Binding Streptomyces cysteine synthase A, mutation by mutation

A tryptophan on a helix of Streptomyces cysteine synthase A offers its broad ring to an 81-residue minibinder, which also pairs with a target strand and reaches across neighboring helices and loops. Every structure and outcome here reflects a prediction model's view of the interface, with nothing measured in a lab.

Target: MAVCGEPTVADEIFAQPAGERPPVPEWIVTGAGTGATSASVGRHLRGHGRKTRLAVVDPENSAYFPAWASGCDDYTIGMPSRTPGIGRPRTEPGFLPEVIDLMIPVPDAASVAALRWLRTAAGIDAGPSTGTHFWGTCHPVARMREAGVRGSVVTVIAADGVGGDGRLRRVLPAR

Starting binder: MTIRGIITIEDGLITVDADKFKKDPEFLKEFKEAMKSNGINLDKLGSGELKYINTRDLSPEEREEARKEQEKQELEVMKAR

Predicted structure:
């Protein structure tokens, strides 16, 4: 459920002016902590008839990917996720797998590599789940490249490990 | 902020322009090298087929096969240790 008076991630994405980027992404990439963000985005896409697809990244030691892939919601993982704010040892009630077009299991090493690259190339000082999100964008980009599909892939910058709650994070870019 | 017109970082969002990414081989080369230094081989991701689509309409056996295929493709991206 969205917090009253604040735009959701989907609201912000689709409200962007057409200026410097394609105004309608082909893919949105999120994570899943409580599941609220992915549920909110997925409902928006379905409710507004958007052709945009939803991909959700899932870190190591999380039940969300196995649950989504198998259709079974009683998976339990014996160790907690090391990525703050995303991944759960068992699915939470807010997780809505039917609106997710693709889930992407992400090794922790890939999240670290992606985060380091963002820091170096863009000066972004964001939480670790942003690395997971950004690495996840590589999958839809590869699919689009192979299929000859034009467009963009959008993901969110997570400030400090509170991602997945359906609210847009305000993170100051470097400089 | 925009990196070579390909990656835009603005308003709490990261946007990747897949078409411009494809058209800048030097950027792609630089990015691949940075990821390789952390054990990630993007050549597998860029040349592989992500056949993974929504699995909810699949039988239980098909769902398990899709799960295994996704894990296999992800492992192919990672550098062997």
């Amino acid at each position: 459920m969205a917090v009253c008076g604040e735009p959701t991630v989907a609201d912000e994405i689709f409200a962007q002016p057409a200026g410097e980027r394609p105004p309608v992404p082909e893919w949105i990439v999120t994570g899943a902590g409580t599941g609220a963000t992915s549920a909110s985005v997925g409902r928006h896409l379905r409710g507004h008839g958007r052709k945009t697809r939803l991909a959700v990244v899932d870190p190591e030691n999380s039940a969300y990917f196995p649950a989504w892939a198998s259709g079974c919601d009683d998976y339990t993982i014996g160790m907690p996720s090391r990525t703050p704010g995303i991944g759960r040892p068992r699915t939470e009630p807010g997780f809505l797998p039917e609106v997710i077009d693709l889930m992407i299991p992400v090794p922790d090493a890939a999240s670290v590599a992606a985060l380091r690259w963002l820091r170096t190339a863009a000066g972004i000082d964001a939480g670790p789940s942003t690395g997971t999100h950004f690495w996840g964008t590589c999958h839809p980009v590869a699919r689009m490249r192979e299929a000859g599909v034009r467009g963009s892939v959008v993901t969110v910058i997570a400030a400090d490990g509170v991602g997945g709650d359906g609210r847009l994070r305000r993170v100051l870019p470097a400089r | 902020m925009t990196i070579r017109g390909i990656i835009t970082i603005e308003d709490g969002l990261i946007t990747v322009d897949a078409d411009k990414f494809k058209k800048d081989p030097e950027f792609l080369k630089e990015f691949k090298e940075a990821m390789k230094s952390n054990g990630i081989n993007l050549d597998k991701l860029g040349s592989g087929e992500l056949k993974y689509i929504n699995t909810r309409d699949l039988s239980p056996e098909e769902r398990e096969e899709a799960r295994k295929e996704q894990e296999k493709q992800e492992l192919e991206v990672m550098k062997a240790r």

That tryptophan is target W117. Mutations are always in the binder, and each round is built on and compared with the best design so far.

Problem 1. Binder loop residue R56 touches target E98 and hydrogen bonds to its backbone, but lies near the like-charged target R46. What does R56H do?

Solution. It scores about level and is not kept. Histidine still touches target E98; losing the hydrogen bond may offset any relief from repulsion.

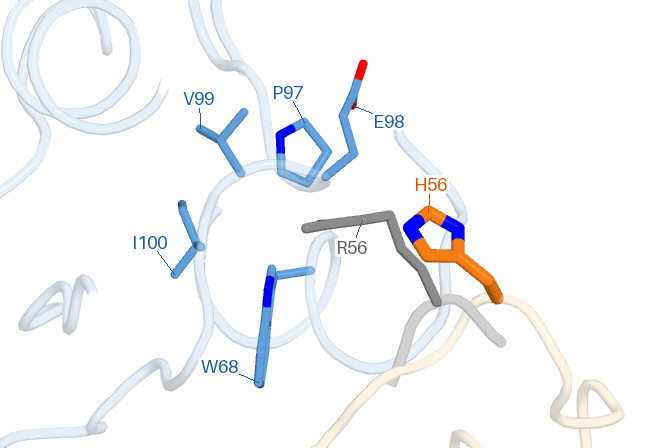
R56H beside target W68 and E98, with the old side chain gray, the new one orange and target residues blue. Each close-up shows one of several predicted models, with close polar atoms joined by dashes; the description keeps to bonds found in a majority of the models.

Problem 2. How does R56D fare, reversing the charge beside target R46 and E98?

Solution. Again little changes, and arginine stays. Aspartate makes no lasting contact, which suggests that position 56 contributes little in this pose.

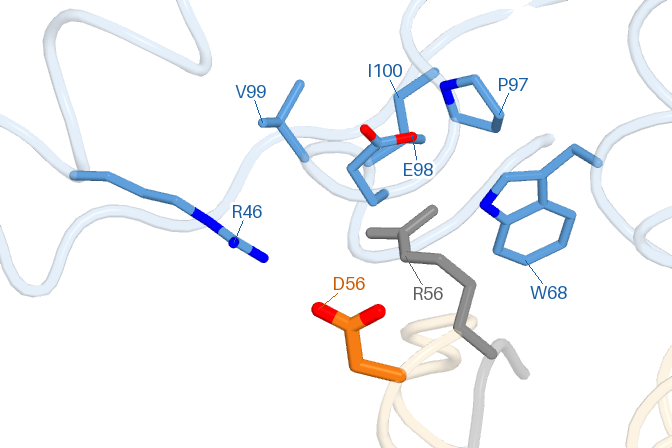
R56D with target R46, W68 and E98.

Problem 3. Binder L13, on the pairing strand, rests against target I13, Q16, V154 and V156. What follows from L13W?

Solution. A predicted loss, so leucine stays. Tryptophan trades target Q16 for V9 and E12, while binder I14 stops packing against target T155. The bulky ring may disturb the strand's fit.

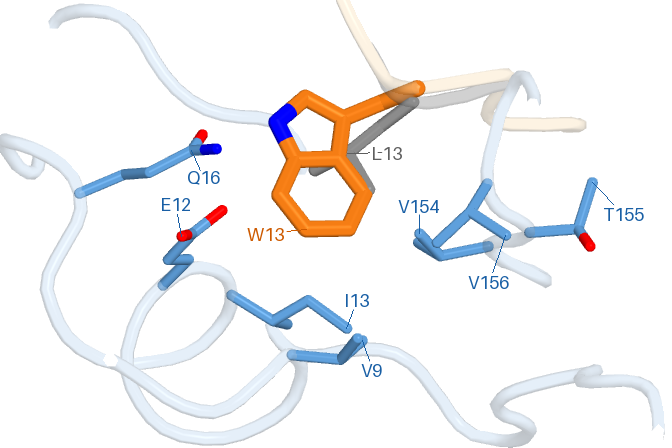
L13W among target V9, E12, I13, V154 and V156.

Problem 4. Binder strand residue E10 forms a salt bridge with target R21, and binder E71, in the last helix, grazes target F65. What does E10K+E71A do?

Solution. It scores above the start and becomes the best design so far. Lysine pairs with target E20, and alanine settles against target F65 and A69. A small nonpolar group may suit that patch better than glutamate, but neither mutation can be credited alone.

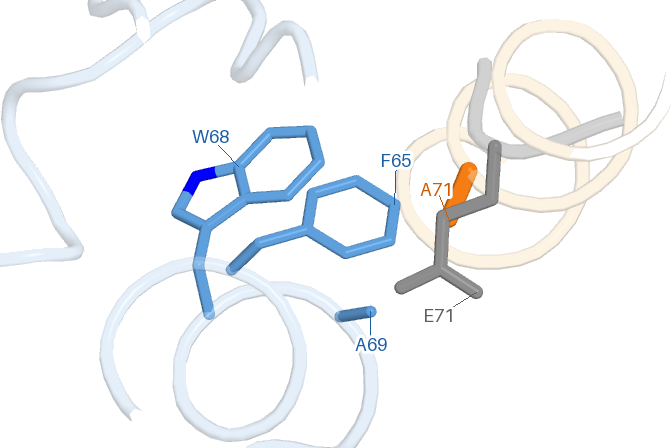
E71A near target F65, W68 and A69, with the old binder laid onto the new pose.

Problem 5. Binder strand residue I9 touches target I124. How does I9R compare?

Solution. The prediction hardly moves, and isoleucine stays. Arginine reaches target I124 and I157, perhaps because its hydrocarbon stem can stand in for isoleucine.

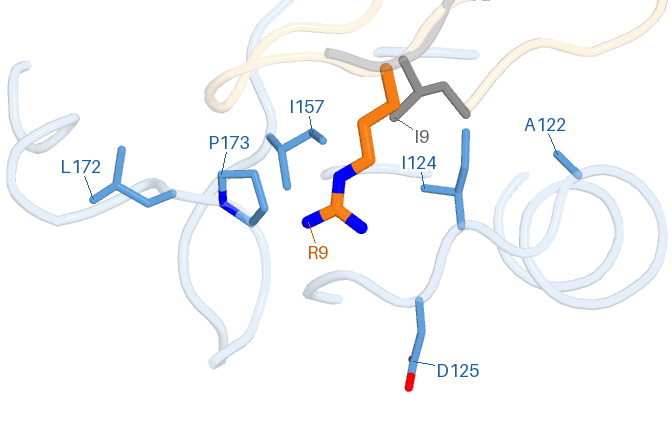
I9R beside target I124 and I157.

Problem 6. Binder R56, still near target R46, now forms a salt bridge with target D101 and hydrogen bonds to the backbone of target R50 and T52. What happens with R56Y?

Solution. It is predicted to bind more weakly and is dropped. Tyrosine hydrogen bonds to target W27 and touches target R53, A147 and V149, apparently a poor exchange for arginine's polar network.

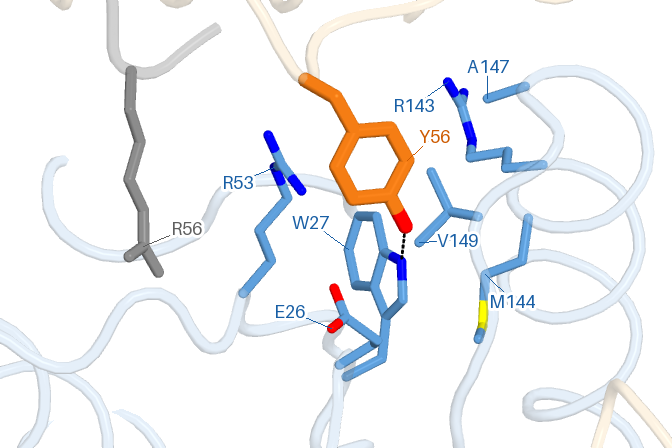
R56Y with target W27, R53, A147 and V149, the old binder overlaid on the new pose.

Problem 7. Binder I14 pairs with the backbone of target T155 and nestles among target L118, F134, T155 and I157. What does I14K do?

Solution. It scores below the best design so far and is set aside. Lysine holds no stable contact, the pose shifts, and binder I3 and I7 leave target W117. A charge probably sits badly in this largely nonpolar pocket.

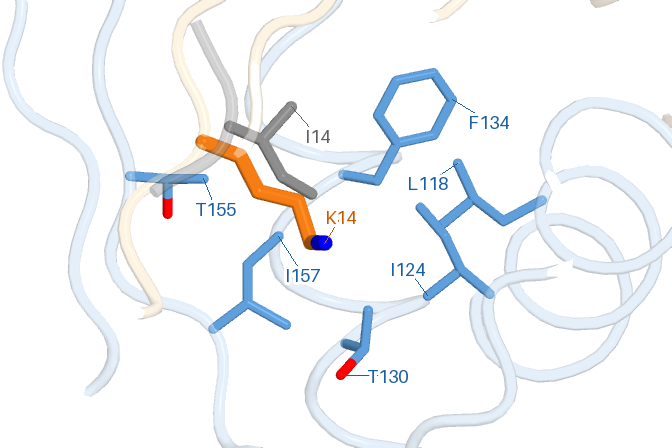
I14K with target L118, F134, T155 and I157.

Problem 8. The binder's terminal R81 leans on target P107. What comes of R81A?

Solution. A large predicted gain, which is carried forward. Alanine lies against target W135, and binder V77 picks up target H139. A small, uncharged side chain may let the tail settle against these rings.

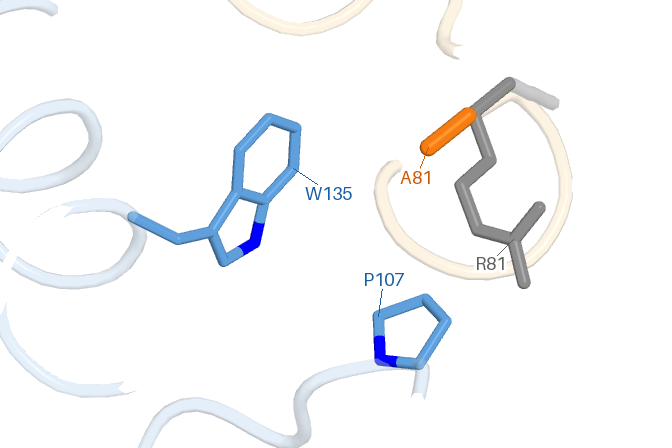
R81A near target P107 and W135.

Problem 9. Binder F31, in the second helix, contacts target W117, F134 and C138, while binder loop residue N54 hydrogen bonds to target R53. How does F31Y+N54H fare?

Solution. Predicted binding weakens, and neither is kept. Both positions retain their partners, and histidine adds packing against target R53, so the contacts offer no clear explanation.

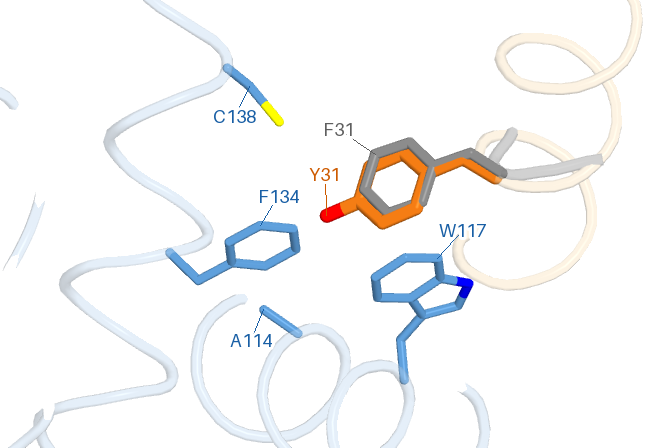
F31Y among target W117, F134 and C138.

Problem 10. Binder loop residue L50 lies against target R143. What is the effect of L50D?

Solution. It brings a predicted loss and is dropped. Aspartate only grazes target R143, and binder Y52 and Q73 lose contact with that arginine too. Nonpolar packing seems more useful here than an opposite charge.

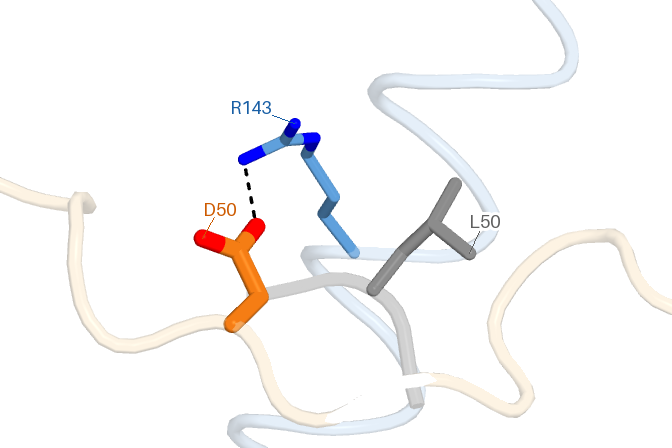
L50D beside target R143, with the old binder superimposed on the new pose.

Problem 11. With binder L50 on target R143, and binder L75 in the last helix on target F65, what does L50P+L75S do?

Solution. It scores far below the best design so far, so both leucines stay. Proline merely brushes target R143 and E146, and serine skims target F65 and P105. Lost packing or a constrained loop could be responsible, but the two mutations' effects cannot be separated.

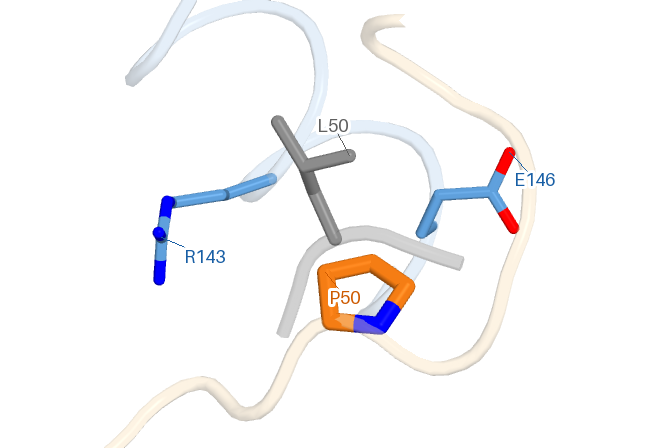
L50P near target R143 and E146.

Problem 12. Binder R56 retains its bonds to target R50, T52 and D101 and touches target R46 and R53. How does R56Y fare with R81A in place?

Solution. It is again a predicted loss and is not kept. This time tyrosine touches only target K51, which points once more to the missing polar network.

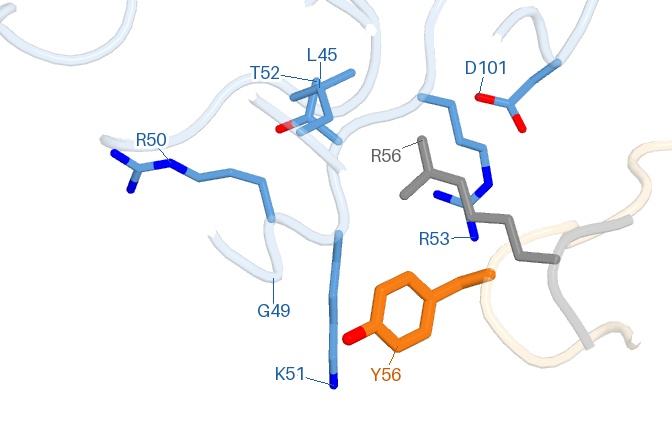
R56Y with target R50, K51, T52 and D101.

Problem 13. Binder F21, in the first helix, touches target V141 and R145, while binder F31 meets target W117, F134 and C138. What follows from F21Y+F31V?

Solution. The pair is predicted to bind more weakly and is set aside. Tyrosine retains only target V141, and valine only target W117. Valine may underfill its pocket, though either mutation could contribute.

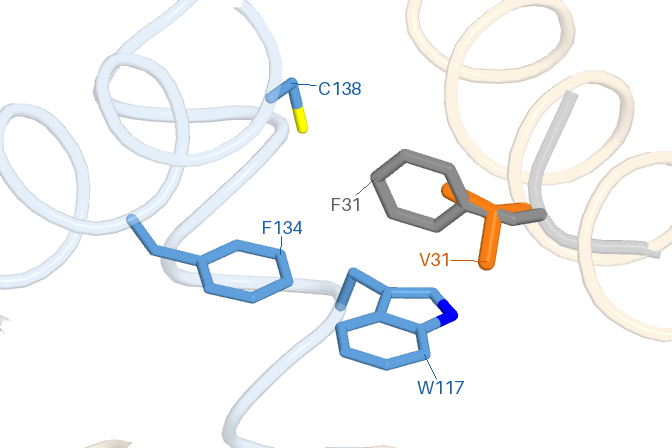
F31V with target W117, F134 and C138.

Problem 14. Binder G46, in the third helix, has no lasting target contact. What does G46F do?

Solution. It is predicted to bind more tightly and is carried forward. The ring covers target A142, probably adding nonpolar contact that glycine cannot supply. Elsewhere, binder R67 gains a hydrogen bond to the backbone of target P97.

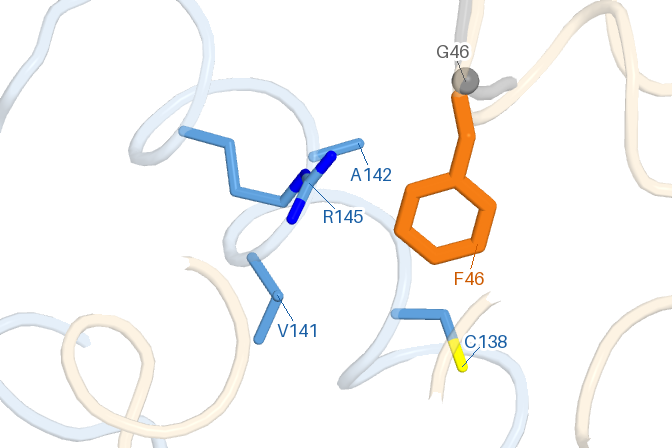
G46F near target C138, V141, A142 and R145.

Problem 15. Besides making that bond, binder R67 in the last helix rests on target W68. How does R67L compare?

Solution. It comes out about even, and arginine stays. Leucine keeps target W68 but loses the hydrogen bond, which may be dispensable or offset by new contacts elsewhere.

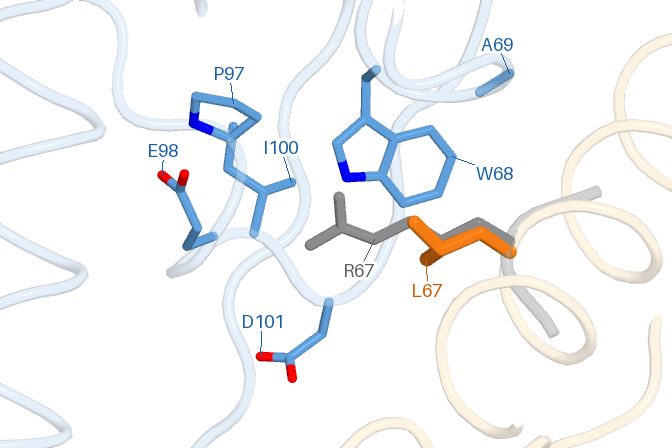
R67L beside target W68 and P97.

Problem 16. Binder I14 touches target T155 and I157, while binder loop residue K51 grazes target R143. What comes of I14K+K51I?

Solution. A predicted loss, and neither is kept. The new isoleucine's backbone hydrogen bonds to target R143. Lysine retains backbone pairing with target T155 but loses the packing, and round 7 makes it the likelier cause.

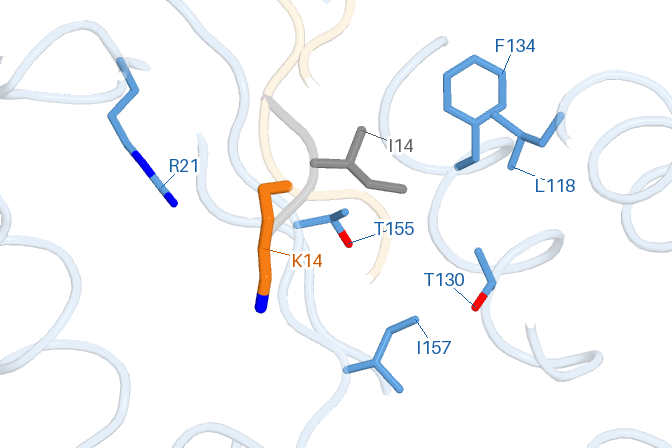
I14K among target F134, T155 and I157.

Problem 17. Binder F46 covers target A142, and binder R56 bonds to target R50, T52 and D101. What does F46G+R56S do?

Solution. It is predicted to bind far more weakly and is dropped. Glycine gives up target A142, and serine only brushes target R53. Undoing round 14 probably accounts for some of the loss, and removing arginine's network may add to it.

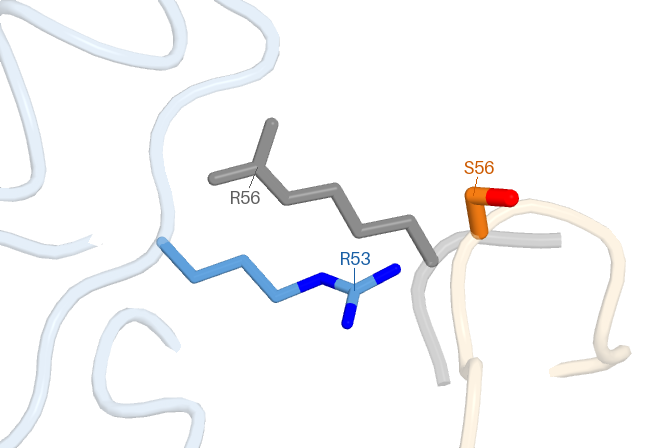
R56S near target R53, with the old binder laid onto the new pose.

Problem 18. Binder loop residue Y52 sits against target W27, R53 and D101. What happens with Y52F?

Solution. The prediction is essentially unchanged, and tyrosine stays. Phenylalanine keeps the same partners, suggesting that the hydroxyl adds little.

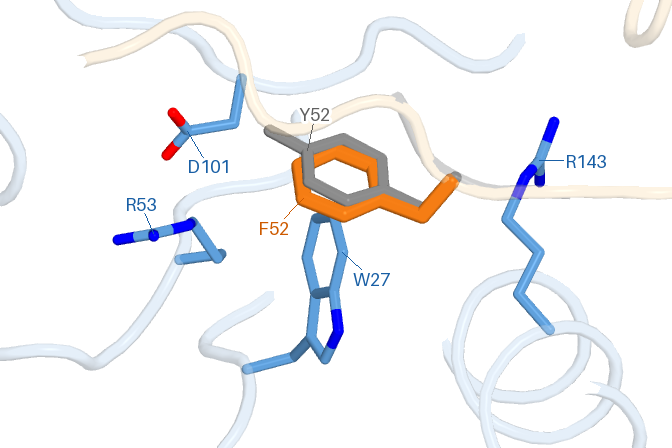
Y52F with target W27, R53 and D101.

The best design overall carries E10K+G46F+E71A+R81A. It scores far above the start, and its interface is predicted with confidence.

Final binder: MTIRGIITIKDGLITVDADKFKKDPEFLKEFKEAMKSNGINLDKLFSGELKYINTRDLSPEEREEARKEQAKQELEVMKAA

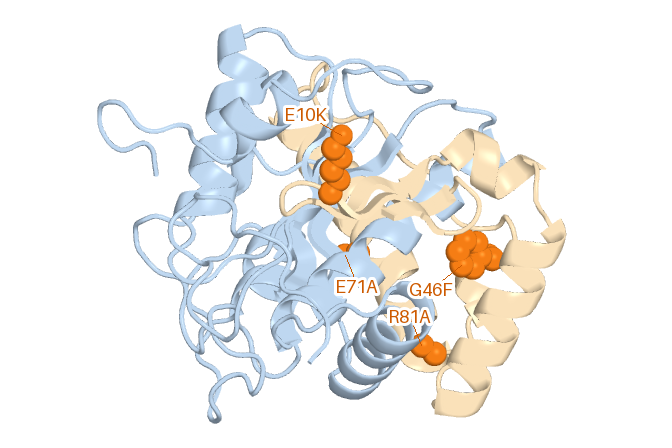
The final complex, with the target pale blue, the binder pale orange and side chains that differ from the start as orange spheres.

The predictions favor a binder whose backbone pairs with target V153, T155 and I157, supported by aliphatic side chains at binder L13, I14 and V16. In the modelled complex, binder I3, I7, F27 and F31 surround target W117. Further along, the predictions favor phenylalanine at binder 46 over target A142, leucine at binder 50 against target R143, and a small alanine at binder 81 beside target W135. Binder K10 and A71 are favored as a pair. Arginine is preferred at binder 56 once it reaches target D101 and the nearby loop backbone, while I9R, Y52F and R67L are tolerated.

The predictions argue against tryptophan at binder 13, lysine at 14, aspartate at 50 and tyrosine at 56. They also suggest caution in replacing binder F21, F31 or L75, although that evidence comes only from paired mutations.